# Shaping a minibinder against CtrA

The surface this binder covers is built from a helix near the start of the target chain and a loop and helix near its end, with nonpolar side chains in the middle and charged ones at the rim. The target is the cell cycle response regulator CtrA from Filomicrobium, possibly a single domain of it.

Target sequence: MQILLADDDTATLNFLKHALQGDGHDVSVAEDGNVALEQLTAPGATFALLIADVDMPGLDGITLCQRAATFAADMPILLMSAHHAELERVNGLSNARYEFLLKPFALEDMRAAVQRLLS

Starting binder: SFIPDLPGMTAEELLDLFQALARTDRERYREVLEALRRLVESGEVSEEQRDAYRIAKRWYRALLRQ

Here is the predicted structure of the unmutated complex.
Amino acid sequence: MQILLADDDTATLNFLKHALQGDGHDVSVAEDGNVALEQLTAPGATFALLIADVDMPGLDGITLCQRAATFAADMPILLMSAHHAELERVNGLSNARYEFLLKPFALEDMRAAVQRLLS
Amino acid sequence: SFIPDLPGMTAEELLDLFQALARTDRERYREVLEALRRLVESGEVSEEQRDAYRIAKRWYRALLRQ
């Protein structure tokens, strides 16, 4: 499946990209929310899943997901954050399929969330 | 020593260890993180293990703010 992975932390991008590719997915990476938004809106873009870190400079992951919901409402979203308080900001996504992973998380929990969202 | 065999662990195993320690024993988290830091500084780790260290260090900073 085509997955867009957005995080400003290159260590996280490298680790998660490698794990998802090992699971058989095609992974595109974005190092901030504006790059991710450009990839989501590019002509011919078809992503099955957006995985986004909330804590990105510029366009944060929750704002990215809110914008994606306006033009890709059927694309599920996996949000990652170190801060539980960010959950309050996702109320505007009531019609989108999404899950939230609180850091630190086990890789198996991320894989399970991906499987649920793609099923 | 009580320190796990860090050079023999994959990046996934390292992060699973740190995720578990974050929930159960923050002081042990710090001790293991410090041991891994020394290995990273000596150049005795893979690129993936170095990335795992950077992720675990970033998680630790977030834990200190709780």

The 66-residue binder meets this surface with its first and third helices. All structures and effects described here come from computational prediction, and none has been confirmed by experiment. Each round mutates the reference, meaning the best design so far, and is compared with it.

## Round 1: Leu15→Lys + Asp16→Glu + Gln19→Ile

On the binder's first helix, Leu15 rests against target Phe15, Asp16 grazes Ala106 and Leu107, and Gln19 lies over Pro104, Phe105 and Ala106. The result is a large predicted loss, with no reliable binding pose. A lysine charge against an aromatic ring is a plausible culprit, though the mutations cannot be separated.

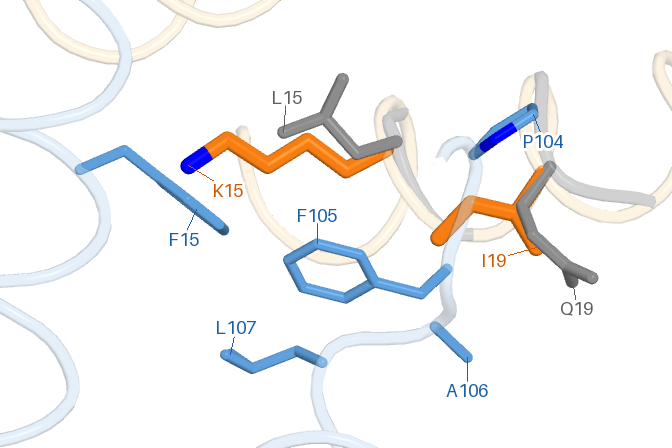
Gln19→Ile and Leu15→Lys overlaid on the reference pose near target Phe15 and Pro104 to Leu107, with old side chains gray, new ones orange and target residues blue. Dashes in these pictures mark polar contacts in a single prediction; the text goes by what most predictions agree on, which may be fewer bonds.

## Round 2: Gln49→Tyr

Gln49, on the binder's third helix, has no consistent contact with the target. The mutant is a better predicted binder and becomes the reference.

Tyr49 makes no lasting contact either, so the effect is presumably indirect. Binder Asp16 now hydrogen-bonds to the backbone of target Leu107, and binder Glu48 and Asp51 reach target Phe15. Meanwhile, binder Arg58 loses a salt bridge to Asp8, and Trp59 loses contact with Lys103.

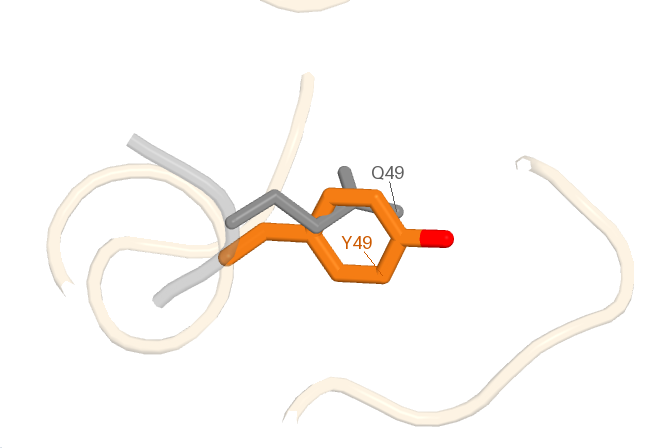
Gln49→Tyr, with no target residue close enough to draw.

## Round 3: Glu48→Lys + Ala52→Arg + Ile55→Met

These third-helix residues all touch target Phe15, with Glu48 also meeting His18, and Ile55 meeting target Ala11 and Thr12. By the model, the variant is far less likely to bind, and it finds no dependable pose. Long, positively charged side chains may crowd the phenylalanine, but losing the branched isoleucine could also matter.

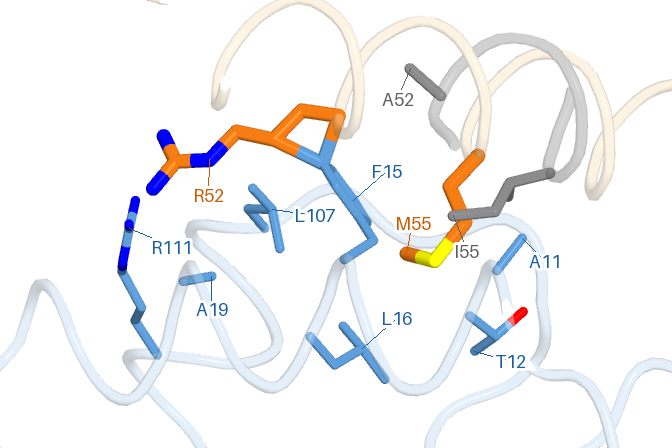
Ile55→Met and Ala52→Arg near target Ala11, Thr12 and Phe15.

## Round 4: Asp16→Glu

Binder Asp16 holds the hydrogen bond to the target's Leu107 backbone. Lengthening it is predicted to be deleterious. Glu16 loses the bond and only brushes Ala106 and Glu108, while binder Glu12 and Ala52 slip off target Phe15. The extra methylene probably carries the carboxylate past its partner.

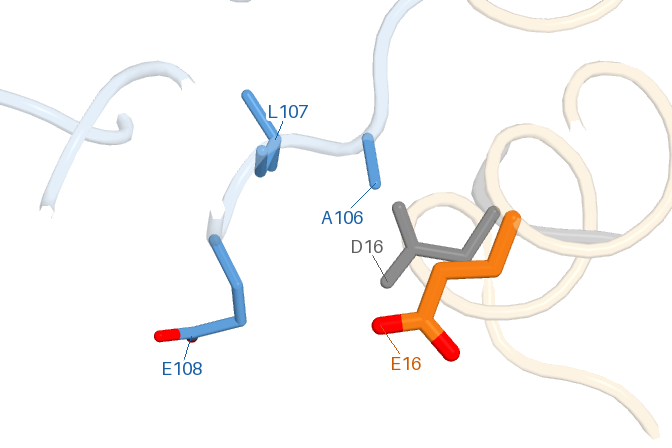
Asp16→Glu beside target Ala106, Leu107 and Glu108.

## Round 5: Ala11→Tyr

Binder Ala11, on the first helix, sits against target Phe15. Tyrosine here is predicted to be severely damaging, leaving no trustworthy pose. Most likely a space that suits a methyl group cannot take a ring.

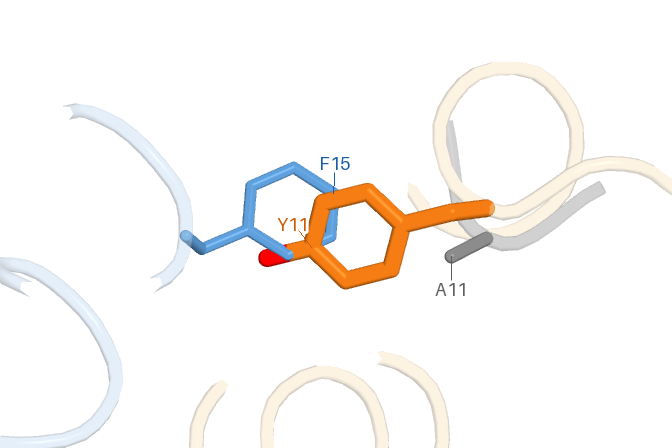
Ala11→Tyr overlaid on the reference pose beside target Phe15.

## Round 6: Leu15→Glu + Asp51→Gly + Arg58→Ile

Binder Leu15 touches target Phe15, Asp51 touches target Ala11 and Phe15, and Arg58 lies against Asp9. This is a much poorer predicted binder, with no settled pose. Burying a carboxylate, loosening a helix with glycine and removing a positive charge near Asp9 could each contribute.

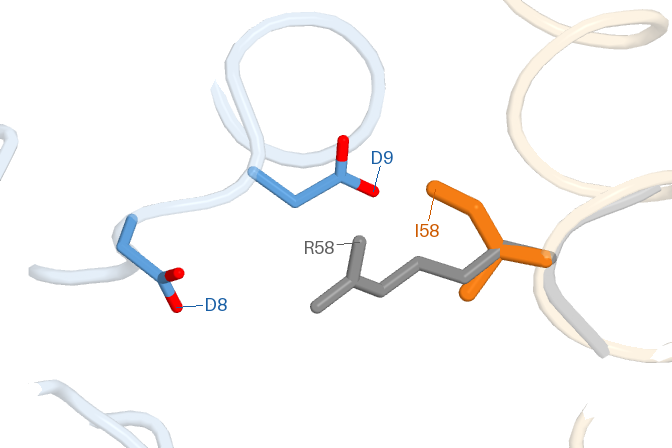
Arg58→Ile overlaid on the reference pose near target Asp8 and Asp9.

## Round 7: Leu15→Ile + Asp51→Glu + Arg58→Ser

The same binder positions change, again facing target Phe15, Ala11 and Asp9. The predicted loss is again large, and the model cannot place the binder with confidence. Isoleucine keeps position 15 nonpolar, so charge there cannot explain this result. Its branched shape or either accompanying mutation might.

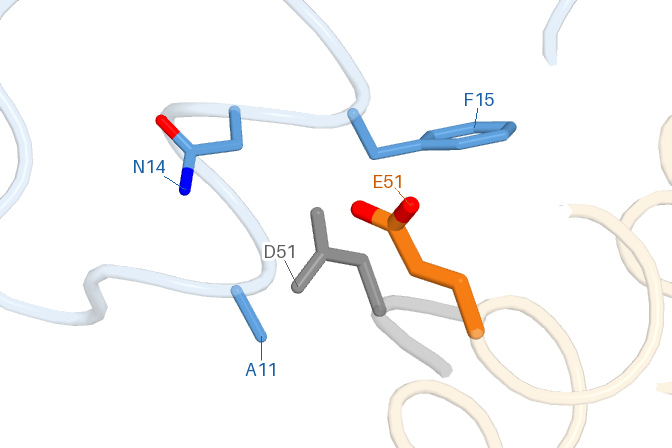
Asp51→Glu near target Ala11, Asn14 and Phe15.

## Round 8: Leu15→Phe

Binder Leu15 packs against target Phe15 alone. The mutation brings a predicted gain and is carried forward.

The new ring keeps that contact and extends to target Phe105, Ala106 and Leu107. Binder Asp16 also settles against Ala106, although Glu12 leaves target Phe15. A broad aromatic side chain apparently fills the nonpolar space between the target's helix and loop better than leucine does.

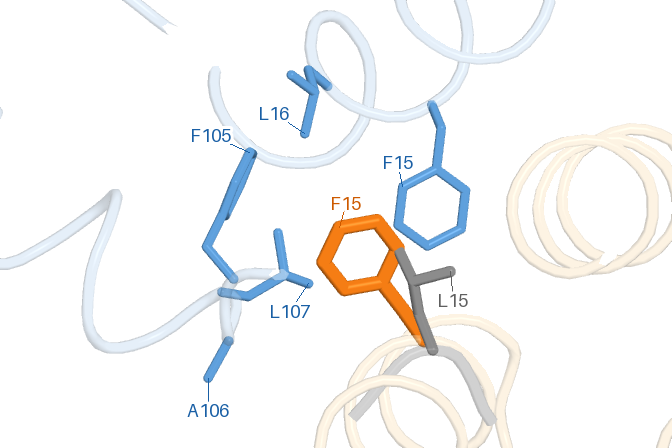
Leu15→Phe among target Phe15, Phe105, Ala106 and Leu107.

## Round 9: Arg58→Lys

Binder Arg58 lies against target Asp9 at the rim. The swap is predicted to be neutral, so the reference stands. Lys58 forms a salt bridge with Asp9, which seems to add little at this edge position.

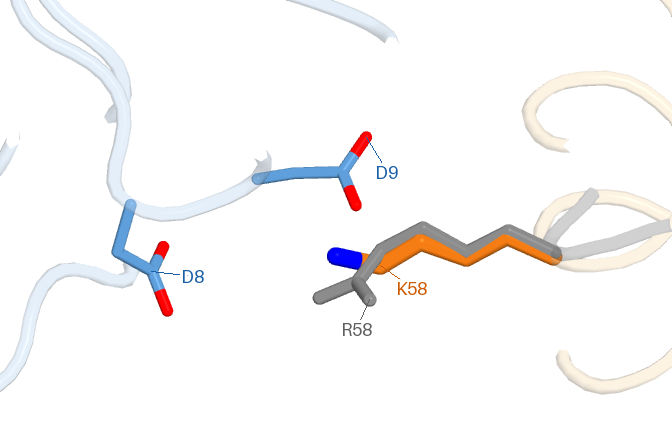
Arg58→Lys near target Asp8 and Asp9.

## Round 10: Glu12→Gln

Binder Glu12 packs against target Leu107 and forms a salt bridge with Arg111. The amide version is less likely to bind, by the model. Gln12 keeps the packing and hydrogen-bonds to Arg111, which suggests that the missing negative charge is what costs it.

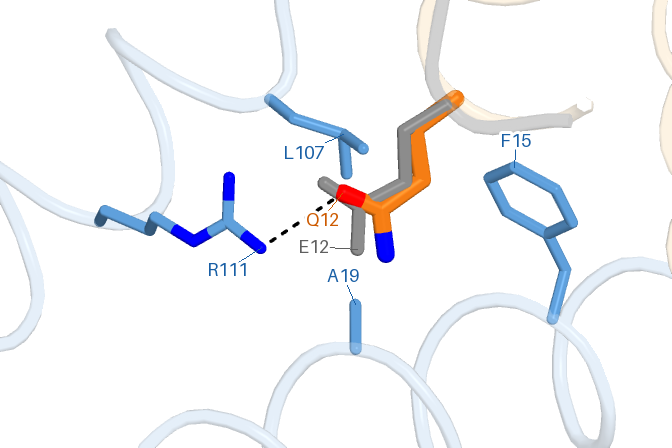
Glu12→Gln near target Leu107 and Arg111.

## Round 11: Glu12→Asp

This time the side chain facing target Leu107 and Arg111 keeps its charge but is shortened. The predicted loss is large. Asp12 still touches Leu107 but no longer pairs with Arg111. Taken with the glutamine result, this implies that the position needs both charge and reach.

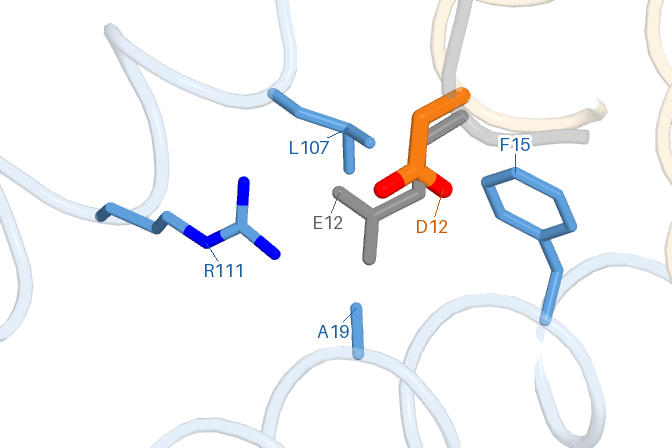
Glu12→Asp near target Leu107 and Arg111.

## Round 12: Gln19→Ala + Glu48→Leu + Ala52→Val

Binder Gln19 covers target Pro104 to Ala106, Glu48 packs against target Phe15 and His18 while hydrogen-bonding to the histidine, and Ala52 touches the same phenylalanine. The combination is predicted to be advantageous and becomes the reference.

Each new side chain keeps its predecessor's packing partners, though the hydrogen bond is gone. Binder Ala22 gains contact with Pro104, while binder Ala11 and Asp51 draw away from target Phe15. A more nonpolar rim around that ring and a closer approach to the loop could both help, but no single mutation can be credited.

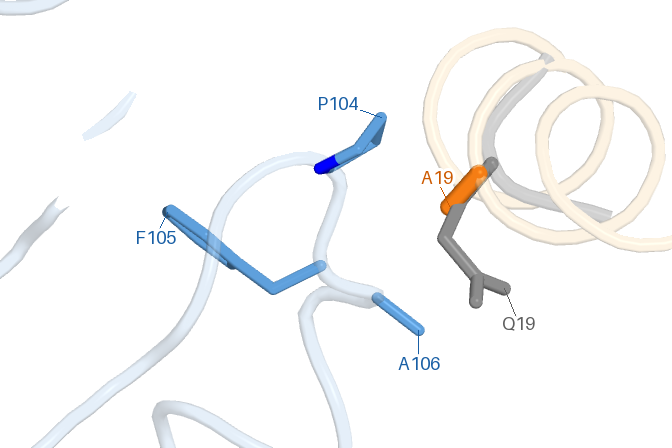
Gln19→Ala against target Pro104, Phe105 and Ala106.

## Round 13: Phe2→Pro + Glu31→Arg + Arg58→Lys

Binder Phe2, in a loop, and Glu31, on the second helix, have no persistent target contacts, while Arg58 now forms a salt bridge with Asp9. The set is predicted to be tolerated, without displacing the reference. Pro2 and Arg31 stay clear of the target and Lys58 only skims Asp9, so the bridge appears dispensable.

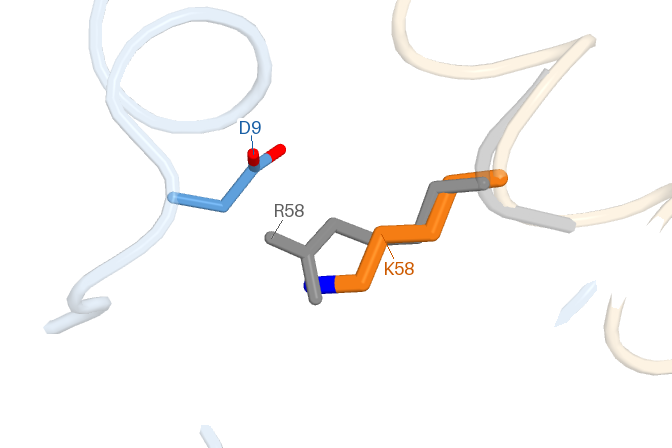
Arg58→Lys beside target Asp9.

## Round 14: Ser1→Asn + Asp16→Asn + Arg58→Lys

Binder Ser1 is off the interface, Asp16 touches target Ala106 and bonds to the Leu107 backbone, and Arg58 pairs with Asp9. Predicted binding is essentially unchanged, and the reference stays. Asn1 remains unengaged and Lys58 hardly reaches Asp9. Asn16 preserves both of aspartate's interactions, probably because it is the same length.

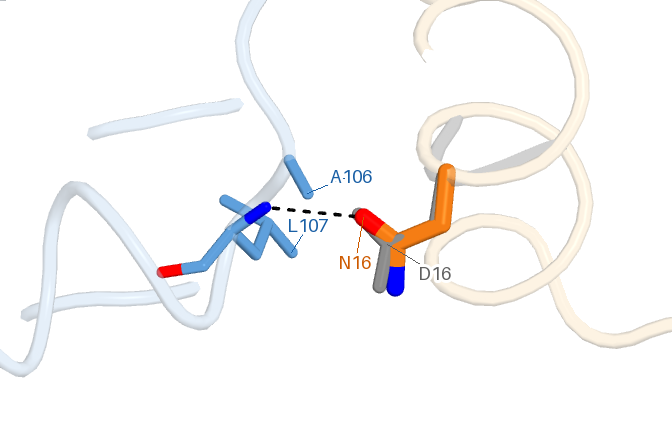
Asp16→Asn beside target Ala106 and Leu107.

## Round 15: Asp16→Asn

Here only the binder residue facing target Ala106 and the Leu107 backbone changes. The effect is predicted to be neutral, and the mutation is not kept. Asn16 retains those contacts and adds a hydrogen bond to Glu108. Since glutamate fared worse, length seems to count for more than charge here.

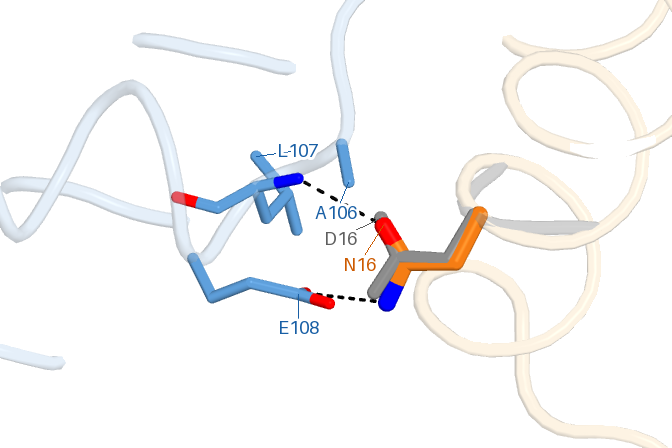
Asp16→Asn near target Ala106, Leu107 and Glu108.

## Round 16: Arg58→Lys

Binder Arg58, paired with target Asp9, is now replaced by itself. There is no clear predicted gain or loss, and arginine stays. Lys58 makes only glancing contact with Asp9, again suggesting that this salt bridge carries little weight.

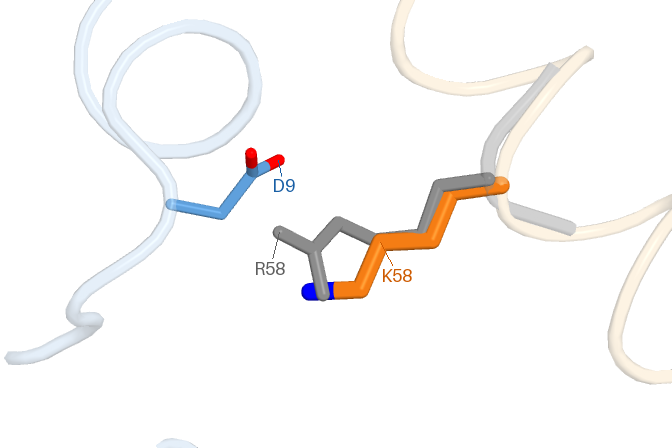
Arg58→Lys next to target Asp9.

## What the target wants

The best design is the round 12 reference, carrying Leu15→Phe + Gln19→Ala + Glu48→Leu + Gln49→Tyr + Ala52→Val. It is a far better predicted binder than the starting design, with a confidently modelled interface.

Final binder: SFIPDLPGMTAEELFDLFAALARTDRERYREVLEALRRLVESGEVSELYRDVYRIAKRWYRALLRQ

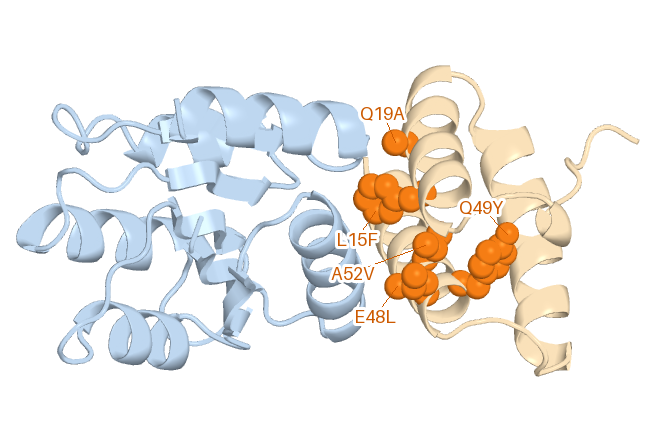
The whole final complex, with the target pale blue, the binder pale orange and side chains that differ from the start as orange spheres.

The predictions favor a nonpolar enclosure around target Phe15, formed by an aromatic ring at binder position 15 together with Leu48, Val52 and Ile55. Small binder residues at 19 and 22 suit the loop around target Pro104, although Ala19, Leu48 and Val52 were only tested together. Binder Tyr49 is also favored, for reasons its contacts do not reveal.

Among the polar positions, the model prefers glutamate at binder 12, long enough to pair with target Arg111, and a short aspartate or asparagine at 16 for the Leu107 backbone. Either arginine or lysine serves at 58.

The predictions argue against a bulky ring at binder 11, shortening or neutralizing Glu12, and lengthening Asp16. Charged residues at binder 15 and positive ones at 48 and 52 also look unfavorable, though that evidence comes only from combined mutations.